# Shaping a nanobody against ribosomal protein uL10

The target is large ribosomal subunit protein uL10 from Gammaproteobacteria: MGLNLTSKQEIVAEIADVASKAYSLVAAEYHGLTVAHLTQLHARARENGVYLRVVKNTLARRALADTEFKAAEEKLVGPLVLAFSMEYPGAAARLWRDFFKENDKISTDIVKFVSISGEVLAGSEFERVAKLPTKEEGISMLMSCMLAPVAKLARTLDAVRQSKEAA

The starting binder is a 120-residue nanobody: QVQLQESGGGLVQPGGSLRLSCAASGSTSSIFRMGWYRQDPGKGRELVALIASSGYIAYAGSVKGRFTISRDNAKNTVYLEMSSLKPEDTAVYYCNAGVLYGYPYRSSFWGQGTQVTVSS

In silico complex, binder last:
């Protein structure tokens, strides 16, 4: 009640800790989502190692400033829900992919950006990030042998990062 | 399951200094922040200072420049160095640890409090 400053600082501390440990970040608009949609998303996030939170952008910018998501600060515009992948790089992207499959009337355009490996990608790239393997899937694919789509995707993501840095 | 043990409170004259300590034990690996709160009679607890596992530090405006929070990770202990103490700093000071259990589950744990009295 009389702890508004306290709450803001505690939120920044929590998000900074999450961001320091996360593999990736997916940000989406939540304005057009119902309470039922948000409840579904939170339940699925709990099940899939995703930290999901609506946070005021000024607090998010403070929290991300000293993390690999620093470049995402400039993309924090409008009312956003943040999803951090805590267990493998594609977790948050898969959360949104599965949400859109279950709620086909909701446009995927609400995903505004994805940040991974120090890069900030267009929101539409979440579908490609969702295809990144878990640790277990990656080991299984290597043991199955041969050239994998994952290797192409990883090289594509690295190439995008390199061309962004060269520009 | 985090236990917090506070120490270092007491009576001090205005302008004096104290050092509060808060030792954490139990399941400390899930702690994402530790901090000091104080409670005036008849009011809720207010944040004095916090330190996050990320290194983020925050202070209440009323203590900025006078108090310093620090952490000794080897001892799982957080310190509050209080200097230039004023009568209005008189309060019960509580240590708090914020814990995240398997995202997004969160809890906090409180110490028993230590009295700081600044009086002539």
């Amino acid at each position: 009640m009389g702890l508004n400053l306290t709450s803001k600082q505690e939120i920044v501390a929590e998000i900074a800790d999450v961001a320091s440990k996360a593999y990736s970040l997916v940000a989406a608009e939540y304005h057009g989502l119902t309470v039922a949609h948000l409840t579904q998303l939170h339940a699925r996030a709990r099940e899939n190692g995703v930290y999901l939170r609506v946070v005021k952008n000024t607090l998010a910018r403070r929290a991300l400033a000293d993390t690999e998501f620093k470049a995402a600060e400039e993309k924090l515009v409008g009312p956003l829900v943040l999803a951090f992948s805590m267990e493998y790089p594609g977790a948050a992207a898969r959360l949104w992919r599965d949400f859109f499959k279950e709620n086909d009337k909701i446009s995927t355009d609400i995903v505004k950006f994805v940040s991974i490996s120090g890069e900030v990608l267009a929101g539409s790239e979440f579908e490609r990030v969702a295809k990144l393997p878990t640790k277990e899937e990656g080991i299984s694919m290597l043991m199955s042998c041969m050239l994998a789509p994952v290797a192409k995707l990883a090289r594509t993501l690295d190439a995008v990062r390199q061309s962004k840095e060269a520009a | 399951q985090v236990q917090l043990q506070e120490s270092g409170g007491g009576l001090v004259q205005p302008g004096g200094s104290l050092r509060l300590s808060c030792a954490a034990s139990g399941s400390t690996s899930s702690i994402f922040r530790m901090g000091w709160y104080r409670q005036d009679p008849g009011k809720g607890r207010e944040l004095v200072a916090l330190i996050a596992s990320s290194g983020y530090i925050a202070y209440a405006g009323s203590v900025k420049g006078r108090f310093t929070i620090s952490r000794d990770n080897a001892k799982n202990t957080v310190y509050l160095e209080m200097s230039s103490l004023k009568p209005e700093d008189t309060a019960v000071y509580y240590c708090n640890a914020g814990v995240l259990y398997g995202y997004p589950y969160r809890s906090s744990f409180w110490g028993q409090g230590t009295q700081v009295t600044v009086s002539s």

The site includes a target helix running through Gln9, Glu10, Ala13, Glu14, Asp17 and Lys21, along with helical Arg46 and Arg62, strand residue Tyr51, and loop residues Gly49, Met86 and Glu87. Numbering is sequential along each chain and follows no antibody scheme.

All structures and changes in binding are computed, and none is confirmed by measurement. Each variant is made from, and compared with, the best design so far, called the incumbent.

## CDR2 and CDR1

Does S54A/A58I improve binding to the target? No, it is predicted to make binding worse. The mutations remove a hydroxyl and add hydrophobic bulk in CDR2. Neither this variant nor the start can be placed reliably on the target, so contacts cannot explain the loss.

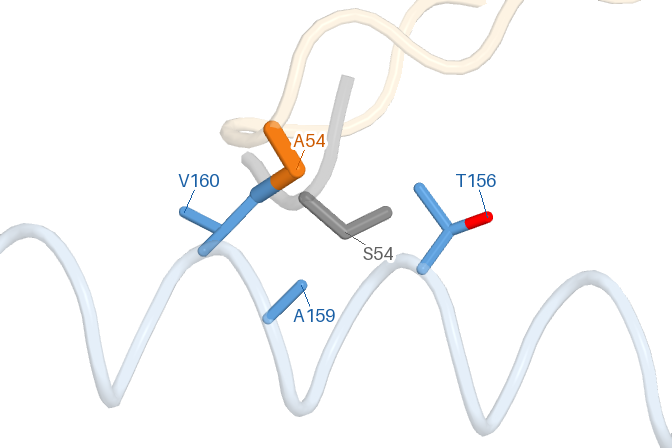
S54A near target Thr156, Ala159 and Val160, with the old binder laid onto the new pose, the old side chain gray, the new one orange and target residues blue. Here and below, any dashes link polar atoms that lie close in one sampled model; the text counts only contacts that most of the models share.

If F32Y goes into the binder, is the complex more or less stable? Far more stable, by prediction. The binder now has a well-defined pose, with Tyr32 in CDR1 lying against target Ala13, Glu14 and Asp17. A ring bearing a hydroxyl plausibly suits this acidic surface better than a purely hydrophobic one. This variant becomes the incumbent.

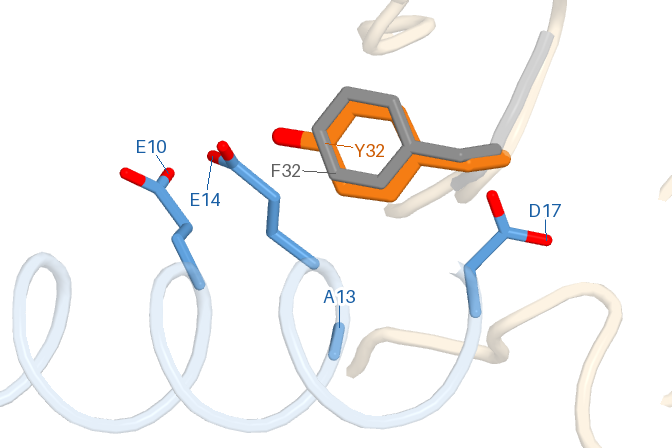
F32Y beside target Glu10, Ala13, Glu14 and Asp17.

## CDR3 and target Arg46

Is P104Y/Y105R likely to gain or lose affinity? It is expected to gain. Binder Tyr104 keeps the contact that proline makes with target Arg46, while Arg105 gives up its predecessor's contact with that residue. Nearby, binder Leu100 comes to rest on target Tyr51. The loop may sit better, though neither mutation can be credited alone. Both are carried forward.

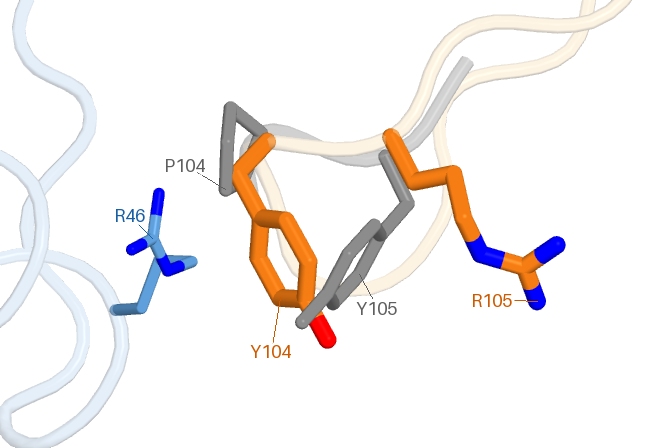
P104Y/Y105R beside target Arg46.

## The loops along the target helix

Might Y32F/S54G/A58D make this a weaker binder? Yes, a much weaker one in the prediction. In the incumbent, Tyr32 lies on the helix, Ser54 touches target Ala16 and Ala58 touches target Gln9, but the variant has no dependable pose. Losing the tyrosine hydroxyl probably contributes, although three simultaneous mutations blur the cause.

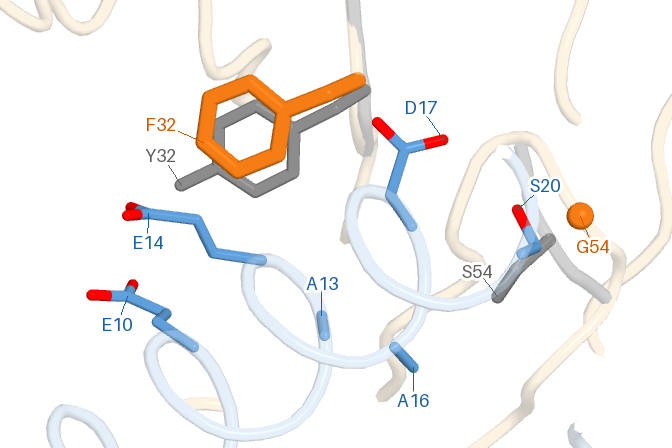
Y32F/S54G laid onto the earlier pose, near target Glu10, Ala13, Glu14, Ala16, Asp17 and Ser20.

Is A58D/L100R beneficial, detrimental or neutral? Strongly detrimental to predicted binding. Binder Asp58 forms a salt bridge with target Arg62, and binder Arg100 forms one with target Asp17. However, Arg100 loses leucine's contact with target Tyr51 and approaches the target's positive Lys21, while framework Tyr37 and Leu47 let go of target Thr6. The new charge pairs apparently cannot cover these costs.

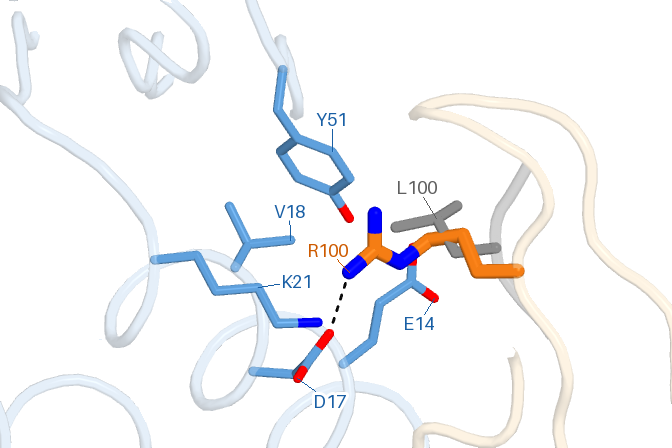
L100R among target Glu14, Asp17, Val18, Lys21 and Tyr51.

What happens to binding in the S54G/A58D variant? It is computed to fall sharply. Although binder Tyr32 is retained, the pose becomes uncertain, and the contacts with target Ala16 and Gln9 can no longer be assigned. Glycine adds flexibility and aspartate adds charge, a pairing this incumbent seems unable to accommodate.

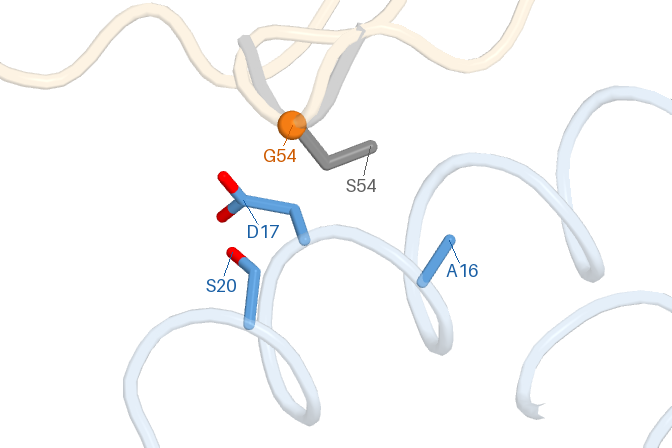
S54G laid onto the earlier pose, near target Ala16, Asp17 and Ser20.

Does Y32F/L100R improve binding? No, modelled binding is far worse. The pose shifts, and binder Phe32 keeps only target Glu14 of tyrosine's partners. Binder Arg100 again pairs with target Asp17 close to Lys21, and neither it nor binder Tyr103 now rests on target Tyr51. Either mutation could contribute.

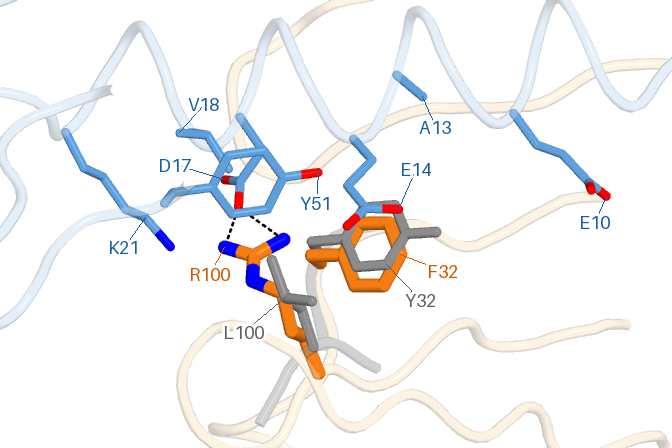
Y32F/L100R with target residues including Ala13, Glu14, Asp17, Lys21 and Tyr51.

If L100R goes in alone, is the complex more or less stable? It is predicted to be much less stable. Arginine keeps the contact with target Glu14 and bridges to Asp17, and binder Tyr103 and Tyr104 gain hydrogen bonds to target Glu87 and the Val50 backbone, respectively. Yet binder positions 100 and 103 both leave target Tyr51. That lost packing, together with repulsion from target Lys21, probably outweighs the polar gains.

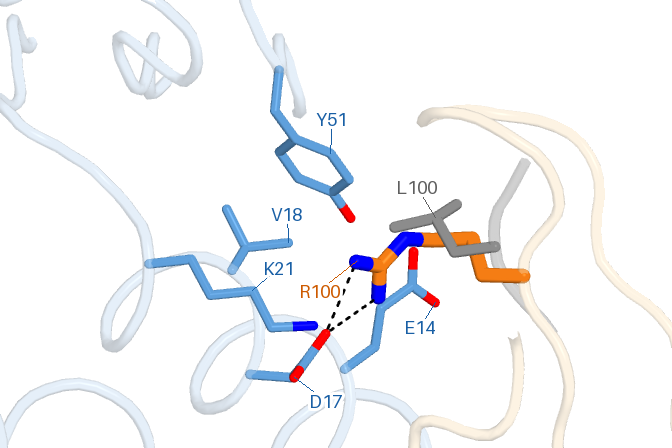
L100R beside target Glu14, Asp17, Val18, Lys21 and Tyr51.

## Around target Tyr51 and Gln9

Should we expect Y59D/Y103F/Y104P to gain or lose affinity? The prediction is a loss. Binder Tyr59 only grazes target Gln9, whereas Asp59 makes a backbone hydrogen bond to it. Binder Phe103 still meets target Tyr51 and Met86, and Pro104 still meets target Arg46, but binder Leu100 loses Tyr51. That contact arrives with Tyr104 and leaves with it, suggesting that this residue helps position the loop, though no variant isolates it.

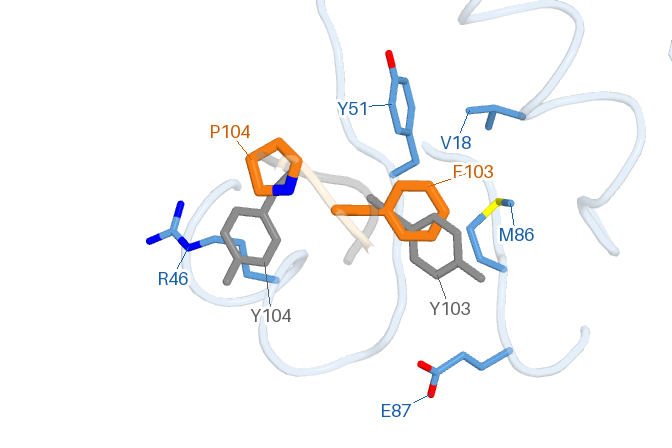
Y103F/Y104P with target Val18, Arg46, Tyr51, Met86 and Glu87.

Could A58D by itself make the binder weaker? Yes, far weaker, as computed. The small alanine against target Gln9 gives way to a carboxylate, and no trustworthy pose remains. Charged groups are costly to strip of water, so aspartate here may depend on its surroundings to bring it to suitable partners.

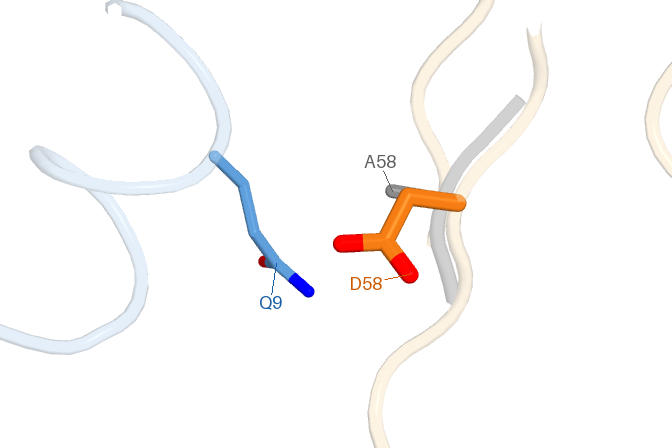
A58D laid onto the earlier pose, beside target Gln9.

Which word fits L100A/Y103D: beneficial, detrimental or neutral? Detrimental, with a large predicted loss. Binder Ala100 merely brushes target Asp17 and Lys21, while Asp103 keeps target Met86 but sits near the similarly charged Glu87. Neither reaches target Tyr51, the pose shifts, and the framework loses target Thr6. Reduced hydrophobic packing and charge repulsion are both plausible causes, despite new contacts from binder Tyr56 and Tyr104.

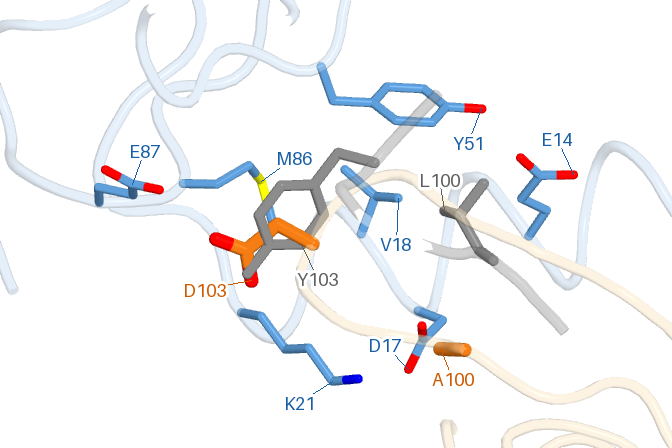
L100A/Y103D with target residues including Asp17, Lys21, Tyr51, Met86 and Glu87.

## CDR1 and CDR2 around target Asp17

What happens to binding with R33L/S54G/A58D? It is predicted to rise. Binder Leu33 gives up arginine's salt bridge with target Glu10 but stays on Ala13. The backbones of binder Gly54 and Ser53 now hydrogen-bond to target Asp17, which also meets binder Ala52, and Ser53 bonds to target Lys21. Binder Asp58 hydrogen-bonds to target Gln9 and pairs with Arg62. In exchange, binder Tyr32 releases target Ala13 and Asp17, and Tyr37 releases target Thr6.

Since S54G/A58D alone fares badly, R33L makes the difference in this combination, perhaps because a shorter, neutral side chain lets CDR2 settle against the helix. All three mutations join the incumbent.

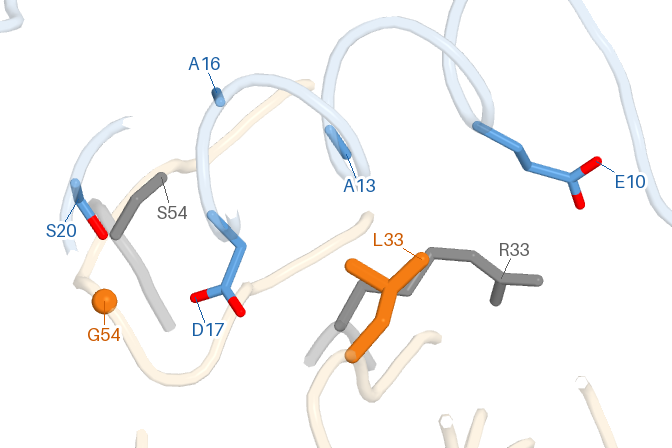
R33L/S54G beside target Glu10, Ala13, Ala16, Asp17 and Ser20.

Does A52L/Y103F improve binding? No, it is expected to make binding much worse. The incumbent's Ala52 sits against target Asp17, and its Tyr103 against target Gly49, Tyr51, Met86 and Glu87. The variant cannot be placed with confidence. Leucine may crowd CDR2, or the missing hydroxyl may matter, and the two effects cannot be separated.

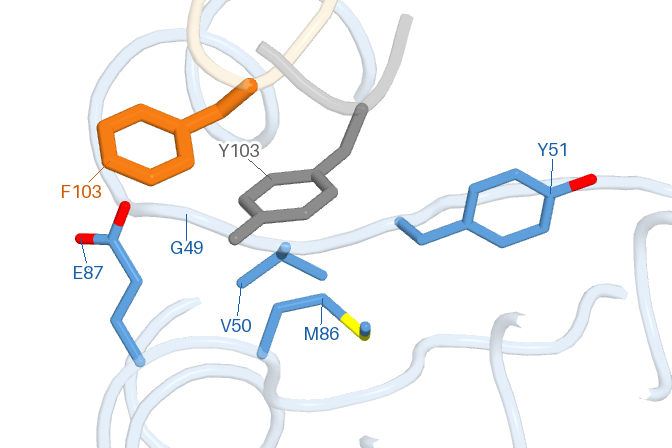
Y103F laid onto the earlier pose, near target Gly49, Val50, Tyr51, Met86 and Glu87.

With Y32Q/N96I in the binder, is the complex more or less stable? Far less stable, according to the prediction. Binder Tyr32 both lies against and hydrogen-bonds to target Glu14, whereas binder Asn96 has no lasting target contact. The variant lacks a clear pose. Flexible glutamine may be a poor substitute for the ring, but isoleucine could also disturb the base of CDR3.

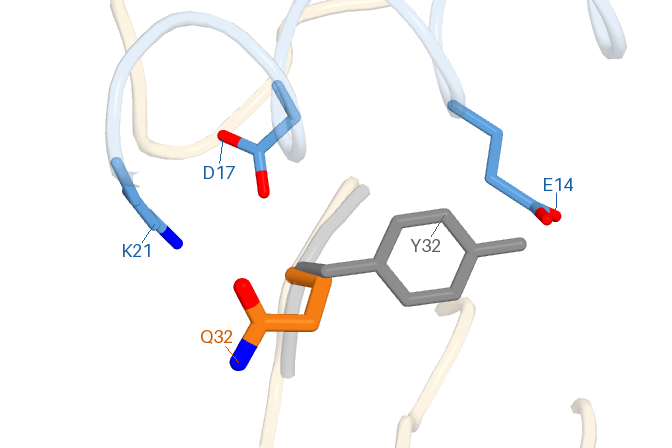
Y32Q laid onto the earlier pose, near target Glu14, Asp17 and Lys21.

Is A52Y likely to gain or lose affinity? It is predicted to lose affinity. Binder Tyr52 touches target Glu14 and Asp17 and hydrogen-bonds to the latter, but the binder adopts a different pose. The ring probably does not fit the arrangement that alanine allows, and the incumbent stays.

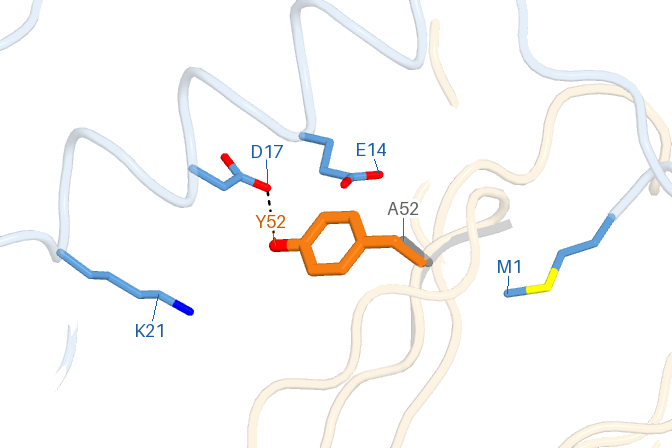
A52Y with the old binder laid onto the new pose, near target Met1, Glu14, Asp17 and Lys21.

## The whole interface

The best design carries F32Y/R33L/S54G/A58D/P104Y/Y105R and is predicted to bind far better than the start: QVQLQESGGGLVQPGGSLRLSCAASGSTSSIYLMGWYRQDPGKGRELVALIASGGYIDYAGSVKGRFTISRDNAKNTVYLEMSSLKPEDTAVYYCNAGVLYGYYRRSSFWGQGTQVTVSS

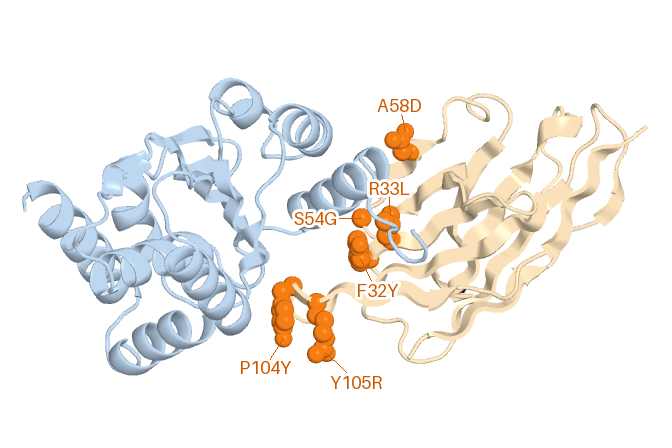
The final complex, with the target pale blue, the binder pale orange and side chains that differ from the start as orange spheres.

Along the target helix, the predictions favor tyrosine at binder position 32, offering target Glu14 both a ring and a hydroxyl. They favor a small residue at binder position 52, beside the backbone that grips target Asp17. Binder Leu33, Gly54 and Asp58 are favored as a set, with the aspartate reaching target Gln9 and Arg62.

In CDR3, they favor hydrophobic Leu100 and aromatic Tyr103 against target Tyr51, and Tyr104, introduced together with Arg105, against target Arg46.

They disfavor bulk at binder position 52, arginine at 100, Asp58 while Arg33 remains, and the L100A/Y103D pair. In these models, a new salt bridge or hydrogen bond does not make up for losing the packing around target Tyr51.